# Designing a minibinder against a PTS subunit IIB

How can a small protein grip a surface where greasy and charged groups sit side by side? The target here was subunit IIB of a PTS mannose/fructose/sorbose transporter from Bacillota, and its site combined isoleucine and methionine side chains with arginine, lysine and polar backbone groups. Covering such a surface displaces water, which is favorable for hydrocarbon but costly for any polar group left without a partner.

Target sequence: MIKMFRIDERLIHGQIAIKWSRHTGVDHIVVGNDAAANSPIIQKSLKMAAPAGIKTAIRGVDDAIALLNDPRCESMKILMLVNSPEDAERVVAAVSGIPYINIGNYGRIAPEKPGMPRKRYGNNIYCDEVEVESFKHLIATGLKCIYQTTPEEPAEDITNLFK

Starting minibinder, 84 residues: QKITFDELYDKVIRLFVAMEKNPENFKKYFKEVDKLFKEFFGNYPFDPKDYEKYKDDLYNLFKLRDYLFAKYYFGEEEAEKALQ

Nothing here was measured; every structure and every outcome is a computed prediction.

The starting binder approached with helices 1 and 3. On helix 1, Asp6 paired with target Arg10, Phe16 and Val17 lay against target Ile41 and Ile42 respectively, and Glu20 hydrogen-bonded to target Ser39. On helix 3, Asp57 also paired with target Arg10, while Asn60, Lys63 and Leu64 gathered around target Met48.

Each step mutated the working design, meaning the best one so far, and was judged against it. Target residues are always labelled as such; all others belong to the binder.

## Step 1: F16D, E20D, D57E and K63R

Consider F16D, E20D, D57E and K63R together. Relative to the starting design, predicted affinity was greatly lowered, and the variant was dropped.

It could not be placed reliably on the target, so only the old contacts offered clues. Phe16 had covered target Ile41, a job ill suited to aspartate. The other mutations kept charge but altered reach or shape, which may have disturbed the bonds from Glu20 to target Ser39 and from Asp57 to target Arg10.

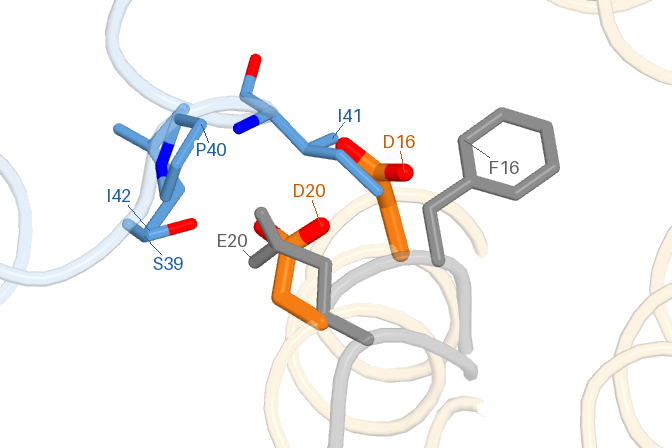
E20D and F16D laid onto the earlier pose beside target Ser39, Pro40, Ile41 and Ile42, with old side chains gray, new ones orange and target residues blue. Throughout, dashed lines are the polar contacts of just the one model drawn; some don't hold up in repeat predictions, and the text doesn't count them.

## Step 2: V17I and Y67K

For the V17I and Y67K variant, modelled affinity declined steeply, and neither mutation was kept.

Val17 had rested on target Ile42, and Tyr67 on target Lys44. The new arrangement was uncertain, but isoleucine may have crowded the first site, while lysine would bring like charges together at the second.

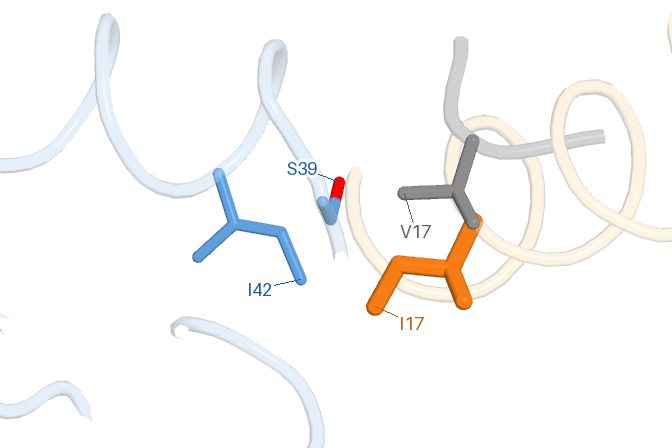
V17I beside target Ser39 and Ile42.

## Step 3: K2V and Y54N

Introduced into the binder, K2V and Y54N gave an improved predicted affinity, and both entered the working design.

Neither position 2, in a loop, nor position 54, on helix 3, touched the target consistently before or after. The contacts did not explain the gain.

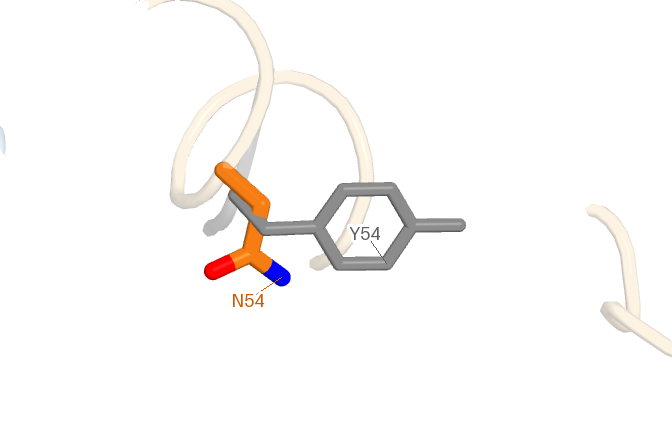
Y54N, with no target residue near enough to be drawn.

## Step 4: E20K and D57Y

Carrying E20K and D57Y, the binder was predicted to be severely impaired, so the working design stood.

Glu20 had hydrogen-bonded to target Ser39 and the backbone of target Ile41. Asp57 had formed a salt bridge with target Arg10 and a hydrogen bond to the backbone of target Gly14. No dependable complex emerged, plausibly because lysine cannot accept hydrogen bonds as a carboxylate does, and tyrosine is bulky and uncharged.

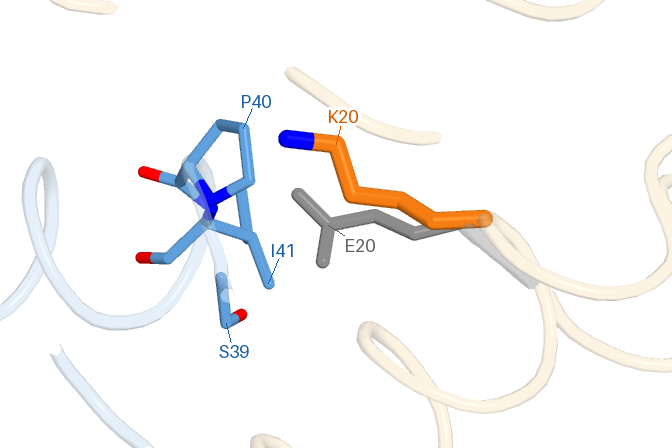
E20K laid onto the earlier pose, near target Ser39, Pro40 and Ile41.

## Step 5: D57W, N60H, L64W and E80Q

With D57W, N60H, L64W and E80Q, computed engagement with the target faded sharply, and the variant was discarded.

Its binding geometry was unresolved. Asn60 had met target Met48, and Leu64 had nestled among target Ile41, Lys44, Ser45 and Met48, where rings may not have fitted. The mutations also removed the charges that paired Asp57 with target Arg10 and Glu80, on helix 4, with target Lys44.

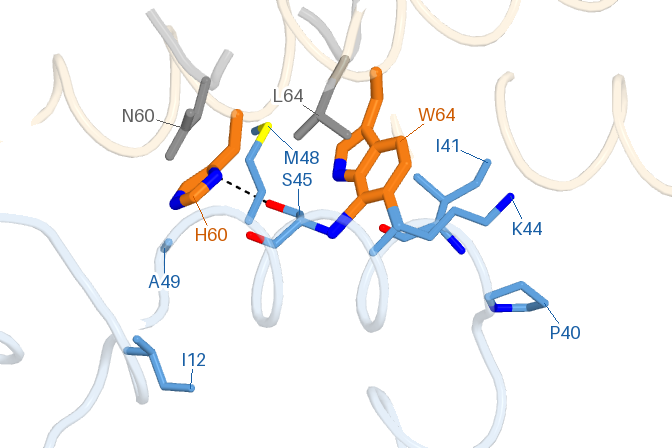
L64W and N60H among target residues including Ile41, Lys44, Ser45 and Met48.

## Step 6: K53M

Consider K53M. Relative to the working design, predicted affinity was raised, and the mutation was carried forward.

On helix 3, Lys53 had only grazed target Gln15, whereas Met53 settled against target Gln15, Ile16 and Lys19. Methionine is long and flexible like lysine but uncharged, which probably suited a surface bearing an isoleucine and a lysine of its own. Elsewhere, Asn54 gained a hydrogen bond to target Arg10, and Leu64 lost contact with target Lys44.

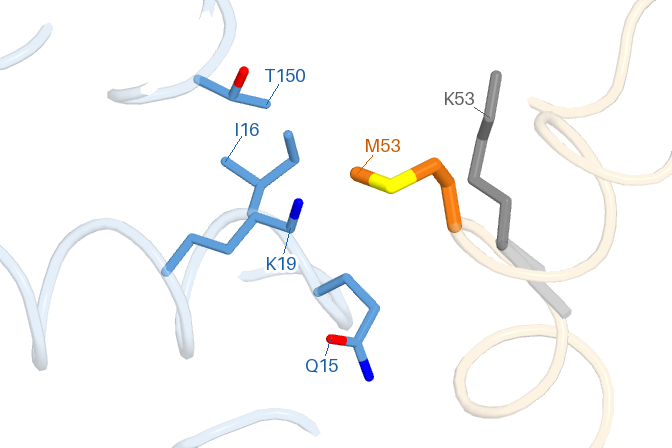
K53M with target Gln15, Ile16, Lys19 and Thr150.

## Step 7: M53L and D57Q

For the M53L and D57Q variant, computed affinity declined greatly, and the pair was rejected.

Leu53 kept none of methionine's steady contacts. Gln57 still lay against target His13, but without the salt bridge to target Arg10 or the backbone bond to target Gly14. Both positions lost interactions, so the blame could not be assigned to either alone.

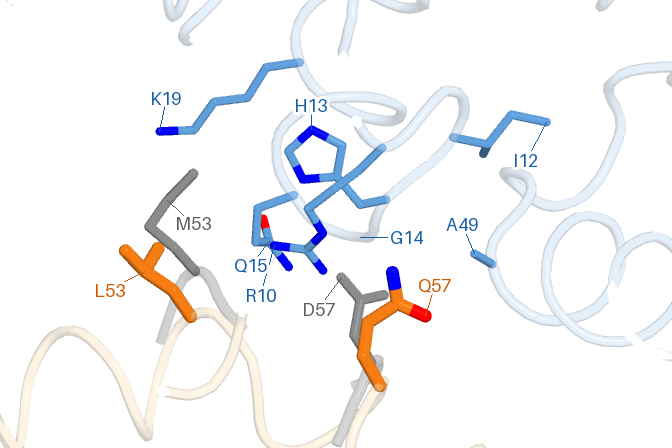
D57Q and M53L with target residues including Arg10, His13, Gly14, Gln15 and Lys19.

## Step 8: E7Q

Introduced alone, E7Q improved the modelled affinity and joined the working design.

On helix 1, Glu7 had leaned on target Ile109; Gln7 instead hydrogen-bonded to the backbone of target Arg108. An amide can donate a hydrogen bond to a backbone carbonyl, which a carboxylate cannot, and this may explain the gain. Meanwhile Asp6 picked up contact with target Ile109, and Asn54 lost its bond to target Arg10.

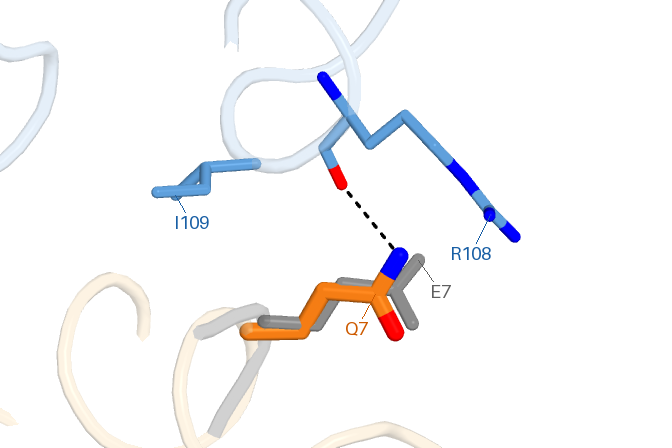
E7Q beside target Arg108 and Ile109.

## Step 9: D6F, Y9F, E20D and L64M

Carrying D6F, Y9F, E20D and L64M, the binder was impaired in predicted binding, and none was retained.

Phe6 lay against target Glu9, Arg10 and Ile109 but could form no salt bridge, and Phe9 only brushed that arginine. Asp20 touched target Ile41 without glutamate's hydrogen bonds, suggesting that it was too short. Met64 exchanged target Ser45 for target Lys44. The lost polar bonds were a plausible cause, though no mutation was tested separately.

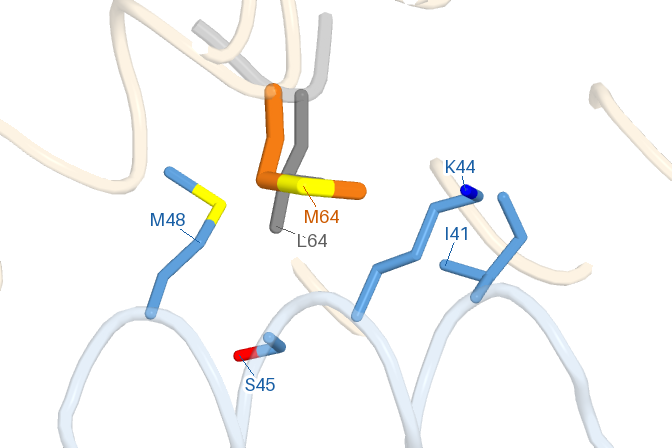
L64M among target Ile41, Lys44, Ser45 and Met48.

## Step 10: D6I, F16R, D57Q and L64M

With D6I, F16R, D57Q and L64M, engagement was predicted to fade drastically, leaving the working design unchanged.

The variant had no trustworthy placement. It lacked both aspartates that had paired with target Arg10, and it offered hydrophobic target Ile41 an arginine in place of an aromatic ring. Either change could have contributed.

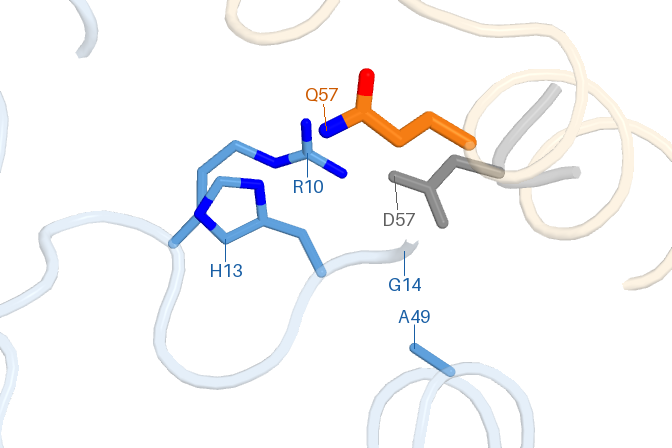
D57Q laid onto the earlier pose, near target Arg10, His13, Gly14 and Ala49.

## Step 11: Q7Y and E20M

Consider Q7Y with E20M. Expected affinity fell far below that of the working design, and both were set aside.

Tyr7 lost the backbone bond to target Arg108 and scarcely reached target Ile109. Met20 stayed against target Ile41 but gave up glutamate's hydrogen bonds. Nonpolar contact apparently did not compensate for the missing polar bonds.

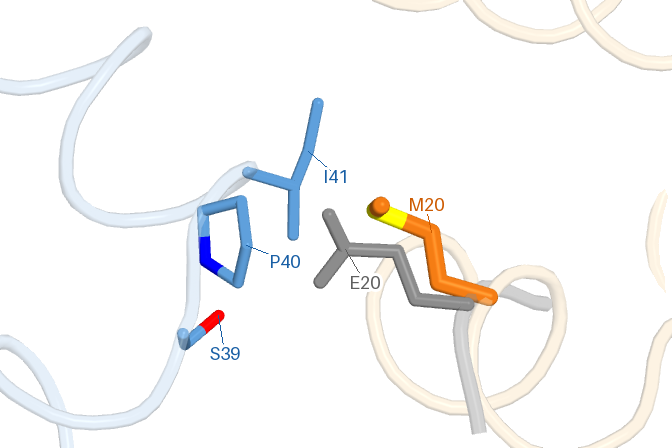
E20M beside target Ser39, Pro40 and Ile41.

## Step 12: V17M

For the V17M variant, predicted affinity declined sharply, so valine stayed.

Met17 touched target Ile42 just as Val17 had, and Tyr9 even gained a hydrogen bond to target Ser45, so the contacts alone did not account for the loss. One inference, consistent with V17I in step 2, was that this spot had little room for anything larger than valine.

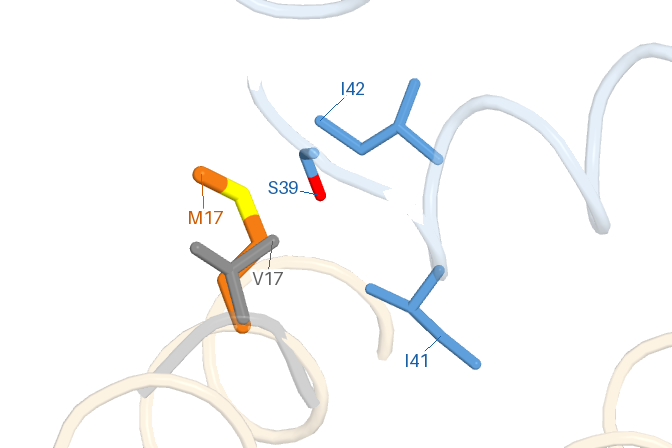
V17M with target Ser39, Ile41 and Ile42.

## Step 13: E80G

Introduced into the binder, E80G compromised the computed affinity and was not kept.

The salt bridge from Glu80 to target Lys44 vanished, and Leu64 lost contact with target Ile41. Glycine may also have loosened helix 4. New contacts from Tyr9 to target Ser45 and from Met53 to target Lys19 evidently did not make up the difference.

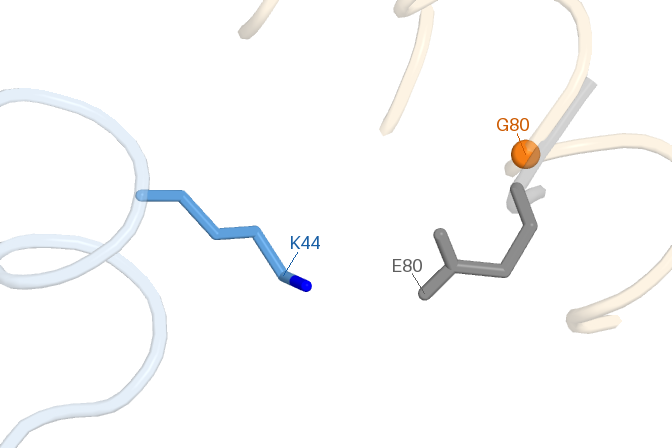
E80G beside target Lys44.

## Step 14: E52L

Carrying E52L, the binder was essentially unchanged in predicted binding, and the working design kept Glu52.

Both side chains merely skimmed target Gln15 from helix 3. The position probably lay too far out on the rim for this change of chemistry to matter.

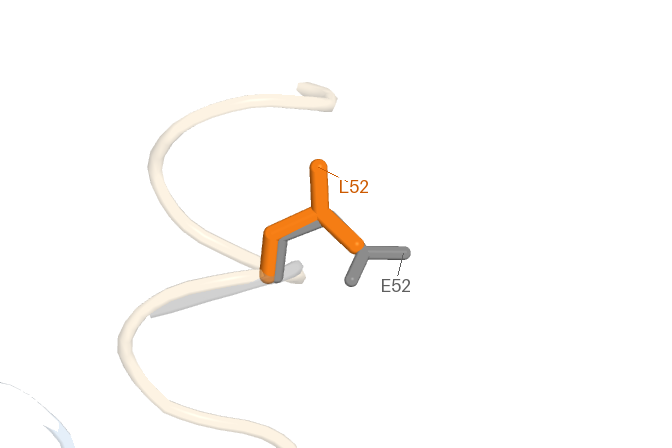
E52L, with no target residue close enough to appear.

## Step 15: E20L and E52D

With E20L and E52D, modelled engagement faded greatly, and the variant was dropped.

No reliable bound structure was obtained. Since position 52 had just tolerated a more radical change, suspicion fell on Leu20, whose side chain could not hydrogen-bond to target Ser39 or the backbone of target Ile41.

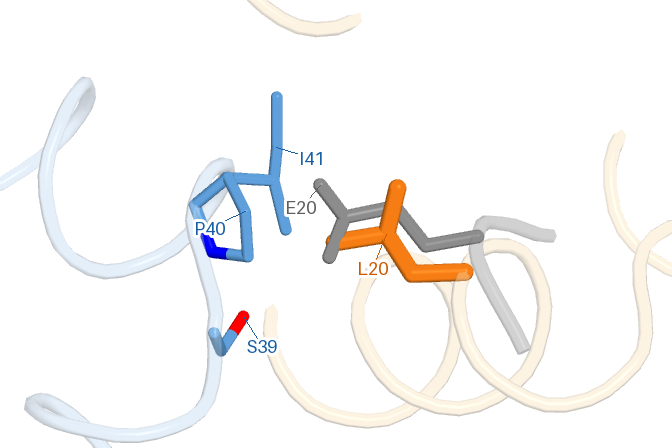
E20L laid onto the earlier pose, beside target Ser39, Pro40 and Ile41.

## Step 16: D57T and K63I

Consider D57T with K63I. Predicted affinity was lowered, and the working design remained in place.

Thr57 hydrogen-bonded to target Arg10 but lacked the salt bridge and the backbone bond to target Gly14, probably making it only a partial substitute for aspartate. Ile63 preserved the contact with target Met48, although Leu83 lost its own contact with that residue.

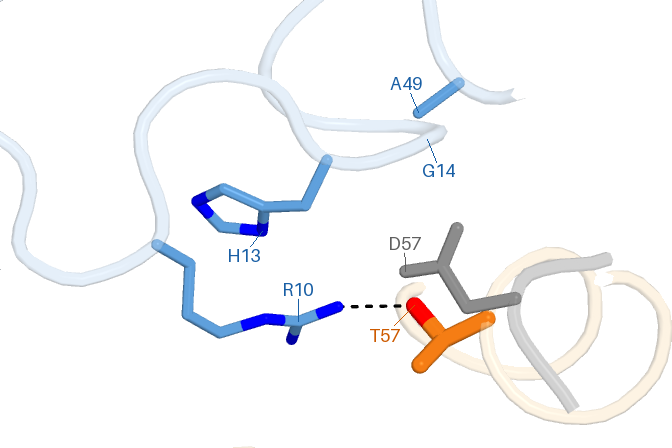
D57T with target Arg10, His13, Gly14 and Ala49.

## Step 17: Y9H, E32Q, G42K and D66G

For the Y9H, E32Q, G42K and D66G variant, predicted affinity improved, and all four mutations were carried forward.

Tyr9 had rested on target Arg10, whereas His9 made only glancing contact with target Arg10 and Ser45. Positions 32 and 42 on helix 2, and 66 on helix 3, had no lasting contact with the target in either form. The contacts left this gain unexplained, and no single mutation could be credited.

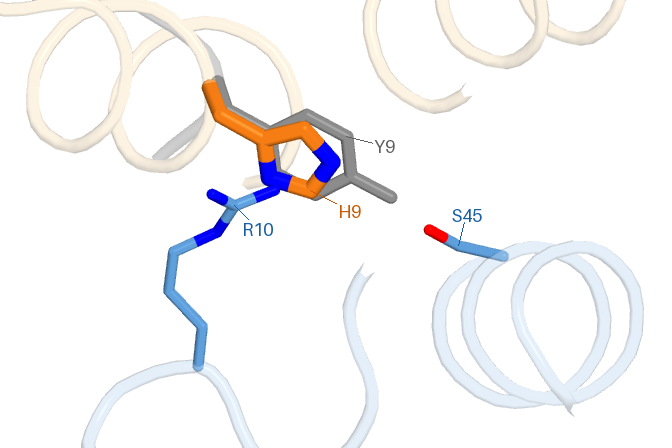
Y9H near target Arg10 and Ser45.

## Step 18: L8F

Introduced into the binder, L8F left the computed affinity about the same and was not adopted.

Neither side chain at this helix 1 position engaged the target steadily. Glu20 gained some packing against target Ser39, with no evident benefit.

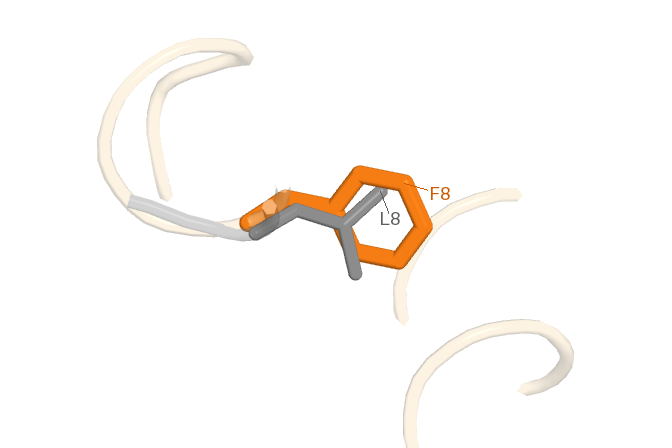
L8F, with no target residue within drawing range.

## The final design

The best design came from step 17 and carried K2V, E7Q, Y9H, E32Q, G42K, K53M, Y54N and D66G. It was predicted to bind far better than the start, and its interface was modelled with confidence.

Final sequence: QVITFDQLHDKVIRLFVAMEKNPENFKKYFKQVDKLFKEFFKNYPFDPKDYEMNKDDLYNLFKLRGYLFAKYYFGEEEAEKALQ

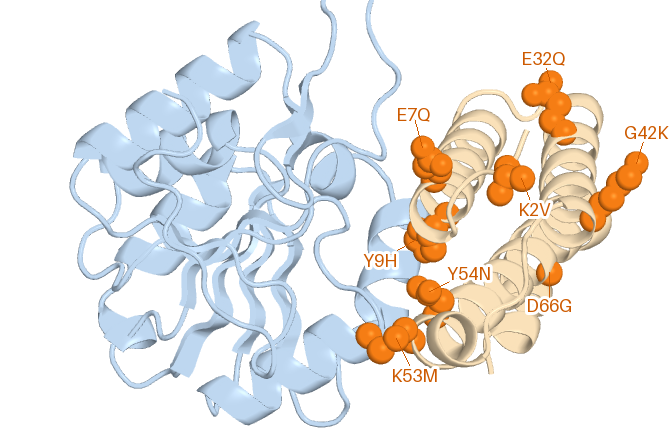
The whole final complex, with the target pale blue, the binder pale orange and side chains that differ from the start as orange spheres.

## What this target wants from a binder

The predictions favored precisely placed carboxylates: Asp57 against target Arg10 and the backbone of target Gly14, and Glu20 against target Ser39 and the backbone of target Ile41. Every variant that replaced either fared worse, even when the charge was kept, although each also carried other mutations. Asp6, likewise paired with target Arg10, had similar but thinner support, while a single mutation supported Glu80 opposite target Lys44.

Alongside these, the favored design covered target Ile41 with Phe16, Tyr67 and Leu68, target Ile42 with a compact Val17, and target Met48 with Asn60, Lys63, Leu64 and Leu83. At the edges, uncharged side chains individually improved predicted affinity: Met53 near target Gln15, and Gln7 at the backbone of target Arg108.

The predictions argued against enlarging Val17 or cutting Glu80 back to glycine, and against neutralizing or resizing the acids at positions 20 and 57. More tentatively, they disfavored charge at positions 16 and 67 and bulky rings at 60 and 64.